Shaping an antibody Fv against an ArnR1-like winged helix domain

A largely helical surface that mixes exposed hydrophobic side chains with charged ones poses a chemical problem: a binder must cover the former without burying the latter unpaired. The target here, an ArnR1-like winged helix-turn-helix domain-containing protein from a Candidatus Bathyarchaeota archaeon, presents such a surface.

Target sequence: MSIEEPIMDAISRILSKLADGLDEDTVSSDNDSSKFIPILLRLGLLEIRRVGGRNVYVTSVRGKVLLEEYGSFKKSFSNIG

Starting Fv: VH: EVQLVESGGGLIQPGGSLRLSCAASGLTSSRNVMSWVRQAPGKGLEWVSVIFSVQLPFYADSVKGRFTISRDNSKNTLYLQMNSLRAEDTAVYYCARHPPGDLSWGQGTLVTVSS VL: DIQMTQSPSSLSASVGDRVTITCQASQDISDYLNWYQQKPGKAPKLLIYDADNLKTGVPSRFSGSGSGTDFTFTISSLQPEDIATYYCQQTYDVPLTFGQGTRLEIK

Here is the predicted structure of the unmutated complex.
């Protein structure tokens, strides 16, 4: 994550990346995602599902709500006119 | 049409506590970002706090640890619990609702912290 | 925290004048900057969003420009009803800081 990047932009990017789920090996090899996983799980914005004998990280319903809400918050005025 | 009405302001001594409410009506969805902005008499606007519908809050450094923003999505009501109040907290407190839809502001509620 | 420095603090101008107010951010904030108008005893009103987009229903004499750290708000021909205090606010990152304001008066 860039030192200049807003924390909510980083969170939003990671929740978007995990919207359809990614397996644990793919997530572990991505420094950006692995850094935020613990806090996002604690906040209930991500879930772990067991699929075919492997762990899959996926954005929760709460996480998808936050994604949509932040998108509207950040650039919502551009959609008004 | 969205309307926001703040309440709970008043006169309080330093060190006291006060809870502000902001009742929202005319909302089509509880999925919104809400915030508190304050303005000391004769001074400029100061952002205080913001909260997402999933109860994720952020605070200005000047109020961190003393103020708590919260929301009851079933009642479309935003709250600001203010503890350990100081004279510099004297201000009109506005609530604001951010998109989707237009940005909406309430009329404000006055908090006076004075001996 | 991102500091927003607004200039001037106050300004007197005549009806019909071109008015310019500037806002400088302490770091690059791209175009995440709003301009507000506040009349005495009223809540602020959004005029310009994302640096240069005029909100629907706002008169075309109002405009904004800039990106990065330097932003400008302009009234092309001042009207009596434009007497107000004007604020910029960055929306790039929390805390969502405001400039200190510019009080605009008629000469």
């Amino acid at each position: 994550m860039s030192i200049e990047e807003p924390i909510m932009d980083a969170i939003s990017r990671i929740l978007s990346k995990l919207a359809d789920g990614l397996d644990e090996d793919t997530v572990s090899s991505d420094n950006d995602s692995s850094k935020f996983i613990p806090i996002l799980l604690r906040l209930g914005l991500l879930e772990i599902r067991r699929v075919g004998g492997r762990n899959v990280y996926v954005t929760s319903v709460r996480g998808k709500v936050l994604l949509e809400e932040y998108g509207s918050f950040k650039k919502s005025f551009s959609n008004i006119g | 049409e969205v309307q926001l009405v703040e309440s709970g302001g008043g006169l309080i001594q330093p060190g006291g506590s006060l809870r502000l409410s902001c009742a929202a009506s005319g909302l089509t969805s509880s999925r919104n970002v809400m915030s508190w902005v304050r303005q000391a008499p004769g001074k400029g606007l100061e952002w205080v706090s913001v909260i997402f519908s999933v109860q994720l809050p952020f605070y200005a450094d000047s109020v961190k640890g003393r103020f708590t923003i919260s929301r009851d999505n079933s009642k479309n009501t935003l709250y600001l619990q203010m503890n350990s109040l100081r004279a510099e907290d004297t201000a009109v407190y506005y609530c604001a609702r951010h998109p989707p839809g237009d940005l909406s502001w309430g009329q404000g509620t006055l908090v006076t912290v004075s001996s | 925290d991102i500091q927003m420095t607004q200039s001037p603090s106050s300004l007197s101008a005549s009806v019909g004048d071109r008015v310019t107010i500037t806002c400088q951010a302490s770091q690059d904030i791209s175009d995440y900057l709003n301009w507000y108008q506040q009349k005495p005893g009223k809540a602020p009103k959004l005029l310009i969003y994302d640096a240069d987009n005029l909100k629907t229903g706002v008169p075309s004499r109002f405009s904004g420009s800039g990106s990065g750290t330097d932003f400008t708000f302009t009234i092309s021909s001042l009207q009596p009803e434009d007497i107000a205090t004007y604020y910029c606010q960055q929306t790039y990152d929390v805390p969502l800081t405001f400039g200190q304001g510019t009080r605009l008066e008629i000469k």

Numbering is sequential along each chain; binder residues are marked VH or VL, and unmarked residues belong to the target. All structures and binding changes are computed predictions, not measurements. Each mutant is compared with the parent sequence, meaning the best design so far.

1. Per the model, binding after VH L56W moves downward, and the parent sequence stands. The CDR-H2 leucine rests against M8 and L66 of the target, whereas the mutant cannot be placed reliably. An indole is probably too bulky for this spot.

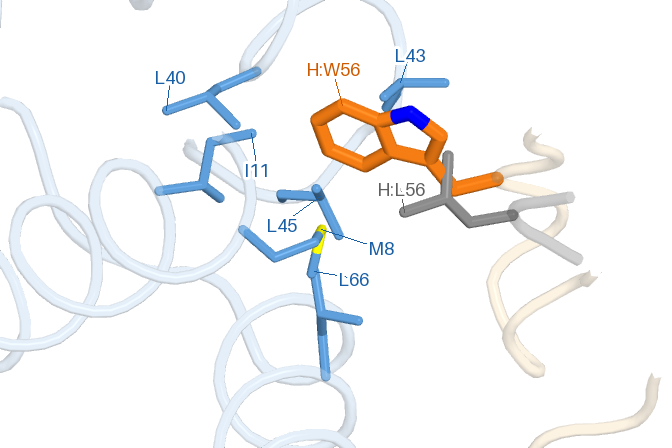
VH L56W is shown with target M8, L43 and L66, the old side chain gray, the new one orange and the target blue. Dashes in these pictures mark polar contacts in a single prediction; the text goes by what most predictions agree on, which may be fewer bonds.

2. The VH V54W/VL Q27N mutant is predicted to bind worse and is dropped. In CDR-H2, VH V54 lies against R62, V65 and L66 and hydrogen-bonds to R62 through its backbone, while VL Q27 only grazes E4. The mutant yields no dependable complex. Crowding by tryptophan seems the likelier cause, although the swaps are not separated.

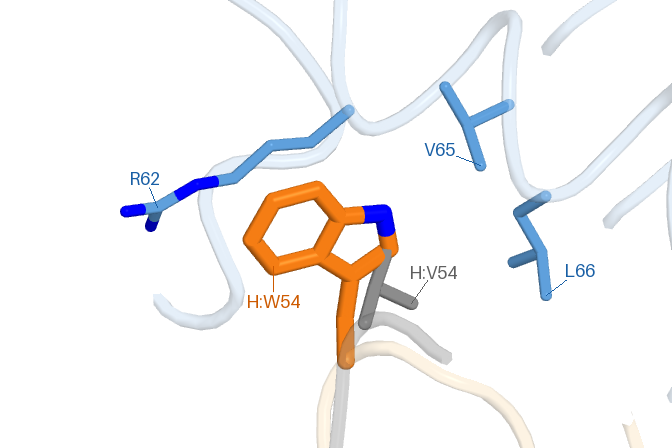
VH V54W is shown with target R62, V65 and L66.

3. The modelled interaction of VH L103R loses strength, so the leucine stays. This CDR-H3 residue contacts F77, and with arginine the binding geometry becomes uncertain. A charged group presumably suits this nonpolar contact poorly.

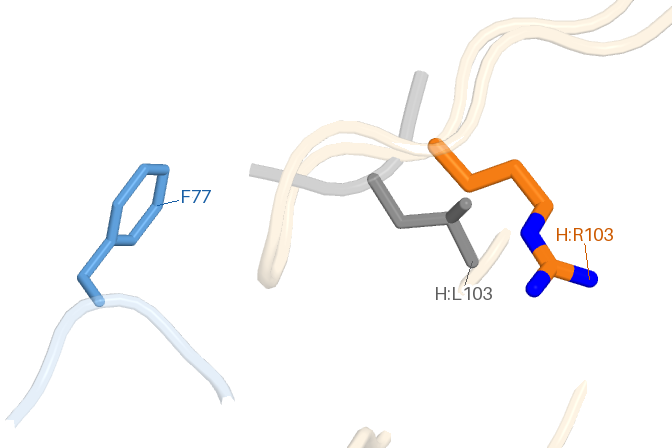
VH L103R appears beside target F77.

4. For VL D50G, predicted affinity is higher, and this mutant becomes the parent sequence. The CDR-L2 aspartate only brushes K74 and K75. Glycine instead forms a backbone-to-backbone hydrogen bond with F77, and VL N34 also gains contact with F77. Removing the side chain plausibly lets the two main chains approach.

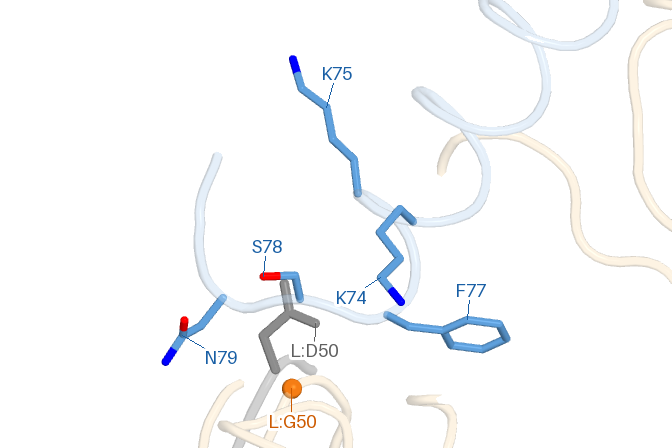
VL D50G is shown with target K74, K75, F77, S78 and N79.

5. VH F52L/VL D93N/VL V94I is expected to render the binder less potent and is discarded. VH F52 spans M8, L66, E69 and Y70, but leucine reaches only L66. In CDR-L3, VL N93 keeps the contact with P6 but loses a hydrogen bond to the I7 backbone, and VL I94 finds no steady partner. The Fv shifts, gaining some contacts while losing others, including the VH N32 hydrogen bond to E69. Loss of the broad aromatic face may be the main cost.

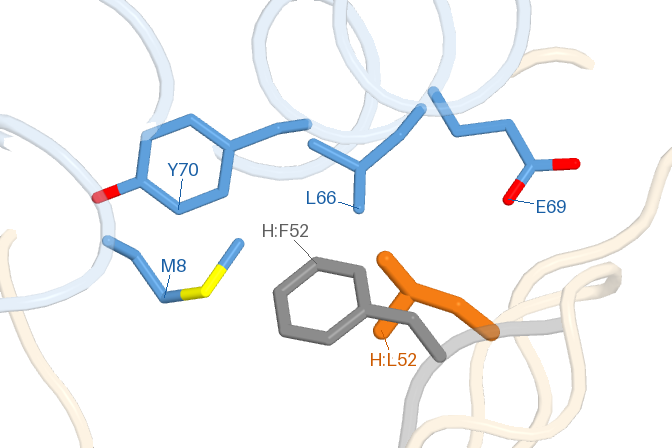
VH F52L is shown with target M8, L66, E69 and Y70.

6. Per the model, binding after VH F52L/VL D31E/VL Y49N moves sharply downward, leaving the parent sequence unchanged. VL D31 and VL Y49 make only glancing contact with the loop around S78, whereas VH F52 is central. No reliable complex emerges. This second loss involving VH F52L suggests that the ring matters, though the VL swaps may contribute.

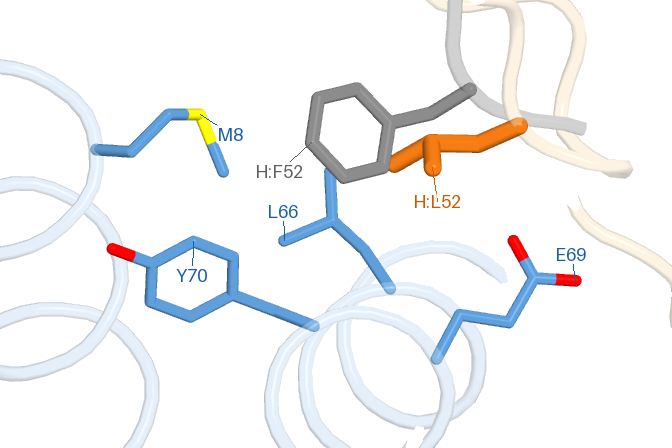
VH F52L appears among target M8, L66, E69 and Y70.

7. The VH N32I/VH S53N/VL G50S mutant is predicted to bind far worse and is set aside. All three original residues make hydrogen bonds: VH N32 to E69 through its backbone, VH S53 to E69 through both backbone and hydroxyl, and VL G50 to F77. Altered side chains may disturb these close approaches, but the mutant's placement is too uncertain to show which.

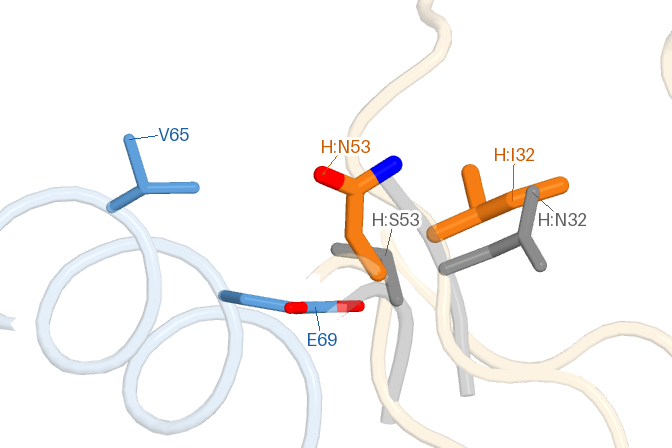
VH N32I/VH S53N is shown with target V65 and E69.

8. The computed interaction of VH P99R/VL G50N/VL T91G loses much strength, and none of the swaps is kept. In the parent sequence, VH P99 skims S76, while VL G50 and VL T91 both engage F77. The mutant has no well-defined binding mode. A loosened CDR-H3 and disrupted packing around F77 are both possible causes.

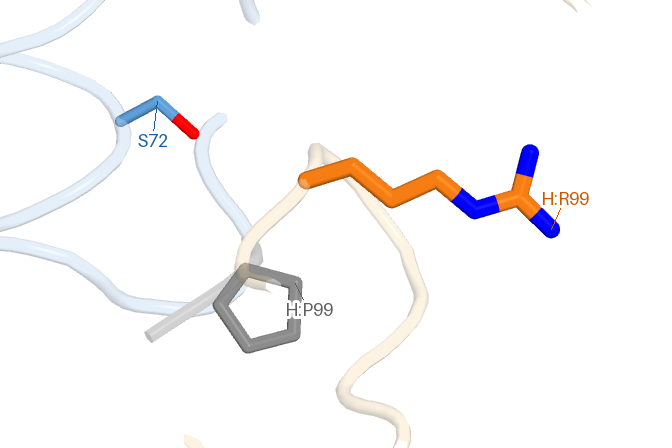
VH P99R appears beside target S72.

9. For VH V33Q, predicted affinity is far lower, so valine remains. This CDR-H1 residue sits against E69 and F73, and replacing it alone leaves no trustworthy complex. Glutamine is longer and more polar, which suggests that the space calls for a compact hydrophobic group.

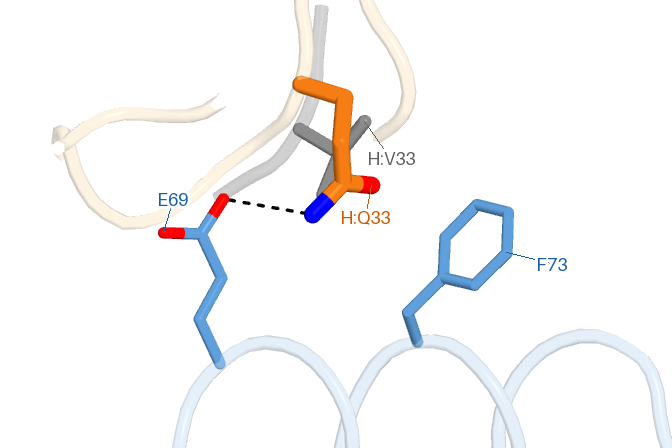
VH V33Q is shown with target E69 and F73.

10. VL Y49E/VL D52E is expected to make the binder less potent and is not retained. The framework tyrosine lightly touches S76, F77 and S78. Its replacement lies against F77, but VL N34 loses its own contact there, and VL position 52 has no steady partner before or after. A carboxylate may be an unfavorable neighbor for the phenyl ring.

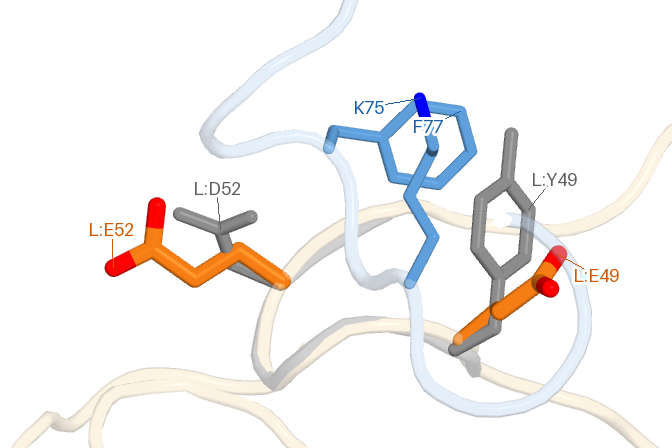
VL Y49E/VL D52E is shown with target K75 and F77, the old binder laid onto the new pose.

11. Per the model, binding after VH V33G/VL D31L/VL N53R falls steeply, and the parent sequence stands. Glycine removes the side chain that meets E69 and F73, while the two original VL residues only skirt the loop around S78. The mutant cannot be positioned with confidence. Together with VH V33Q, this points to a need for valine-like bulk, though the glycine swap is not isolated.

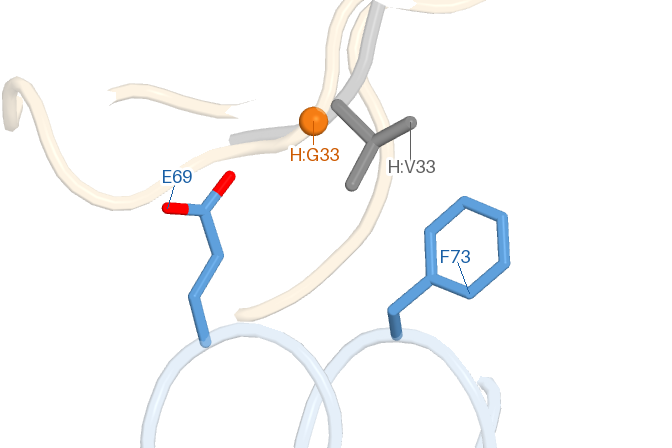
VH V33G appears with target E69 and F73.

12. The VH H98F/VL N53K/VL V94I mutant is predicted to bind better and becomes the parent sequence. In CDR-H3, histidine contacts F73 and F77, and phenylalanine keeps only F73. Neither new VL residue touches the target steadily. Elsewhere, VL N34 gains a hydrogen bond to S76 and VL T91 one to the K74 backbone, while VH N32 and VH V33 lose their contacts with E69. A less polar ring may suit F73, but the credit belongs to the set.

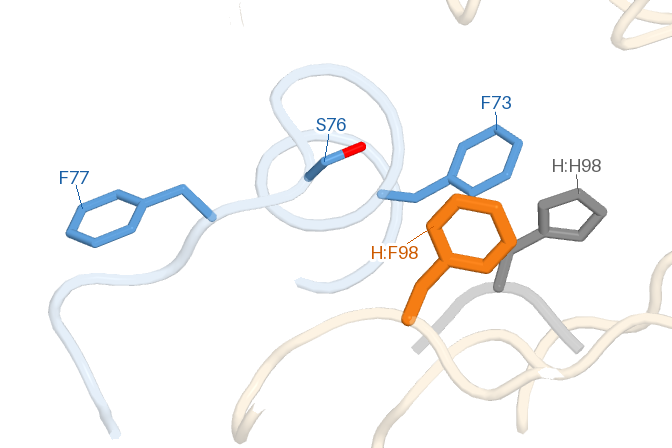
VH H98F is shown with target F73, S76 and F77.

13. The modelled interaction of VH V54I/VL P95R gains strength, and both swaps are carried forward. Isoleucine preserves the backbone hydrogen bond to R62 and the packing against R62, V65 and L66. VL position 95 makes no lasting contact in either form. Nearby, VH V33, VH F52 and VH F58 pick up E69, M8 and I7, respectively. One extra carbon may improve the fit where tryptophan seems excessive, or arginine may act indirectly by reshaping CDR-L3.

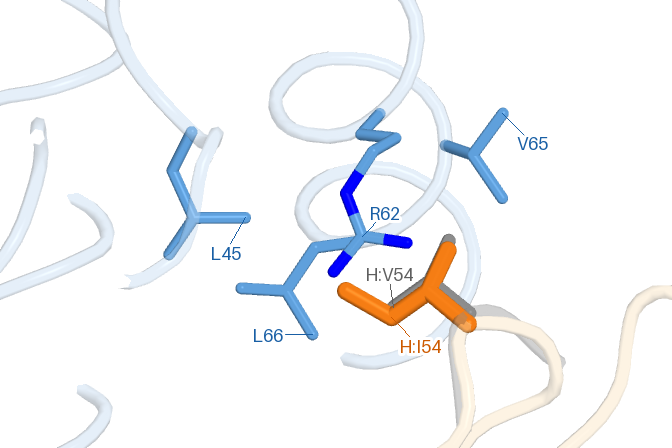
VH V54I is shown with target L45, R62, V65 and L66.

14. For VH F52R/VH L56Y/VH G101A, predicted affinity is far lower, and the mutant is rejected. VH F52 covers M8, L66, E69 and Y70, VH L56 meets L66, and VH G101 lies at the edge near S78 and I80. No credible complex remains after the swaps. Placing a charge in the hydrophobic center is a likely, though unisolated, cause.

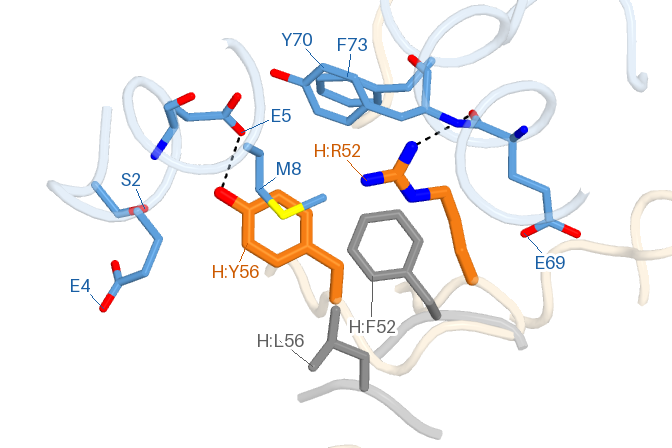
VH F52R/VH L56Y is shown with target residues including M8, E69, Y70 and F73.

15. VH L56Y/VL Y92V is expected to leave the binder less potent, so the parent sequence is kept. VH Y56 contacts L43 in place of L66. VL V92 retains a backbone hydrogen bond to Y70 but loses the one to K74, along with the packing against P6, and VH F58 parts from I7. Either swap could account for the decline.

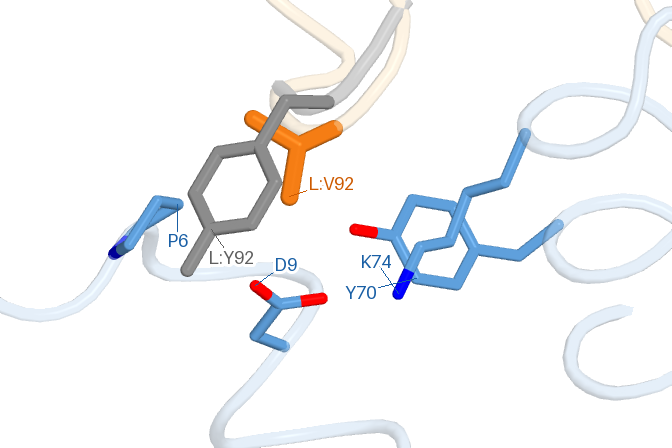
VL Y92V is shown with target P6, D9, Y70 and K74.

The best design overall is mutant 13, which carries VH V54I/H98F and VL D50G/N53K/V94I/P95R. It is predicted to bind far better than the starting Fv, with a confidently modelled interface.

Final Fv: VH: EVQLVESGGGLIQPGGSLRLSCAASGLTSSRNVMSWVRQAPGKGLEWVSVIFSIQLPFYADSVKGRFTISRDNSKNTLYLQMNSLRAEDTAVYYCARFPPGDLSWGQGTLVTVSS VL: DIQMTQSPSSLSASVGDRVTITCQASQDISDYLNWYQQKPGKAPKLLIYGADKLKTGVPSRFSGSGSGTDFTFTISSLQPEDIATYYCQQTYDIRLTFGQGTRLEIK

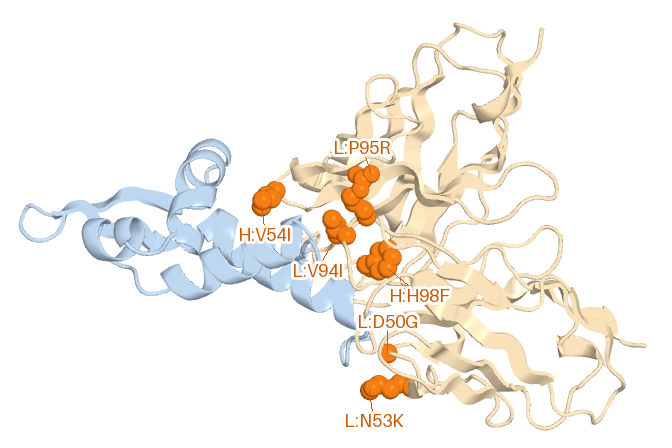
The final complex is shown with the target pale blue, the binder pale orange and side chains that differ from the start as orange spheres.

The predictions favor a closely fitted hydrophobic cover for the target surface around M8, L66, Y70 and F73. This comprises phenylalanine at VH 52, valine at VH 33 and medium aliphatic side chains at VH 54 and VH 56. VH F98 and VL I94 join it as part of a favorable set, the latter reaching M8, Y70 and F73 in the final complex. Around this core, the favored designs keep VH S53 bonded to E69, VL Y92 against P6, leucine at VH 103 and glycine at VL 50, near the F77 loop. Single swaps argue against tryptophan at VH 56, glutamine at VH 33 and arginine at VH 103. Combined swaps warn, less directly, against removing the VH 52 ring, placing a large aromatic at VH 54, restoring a side chain at VL 50 or setting a carboxylate against F77.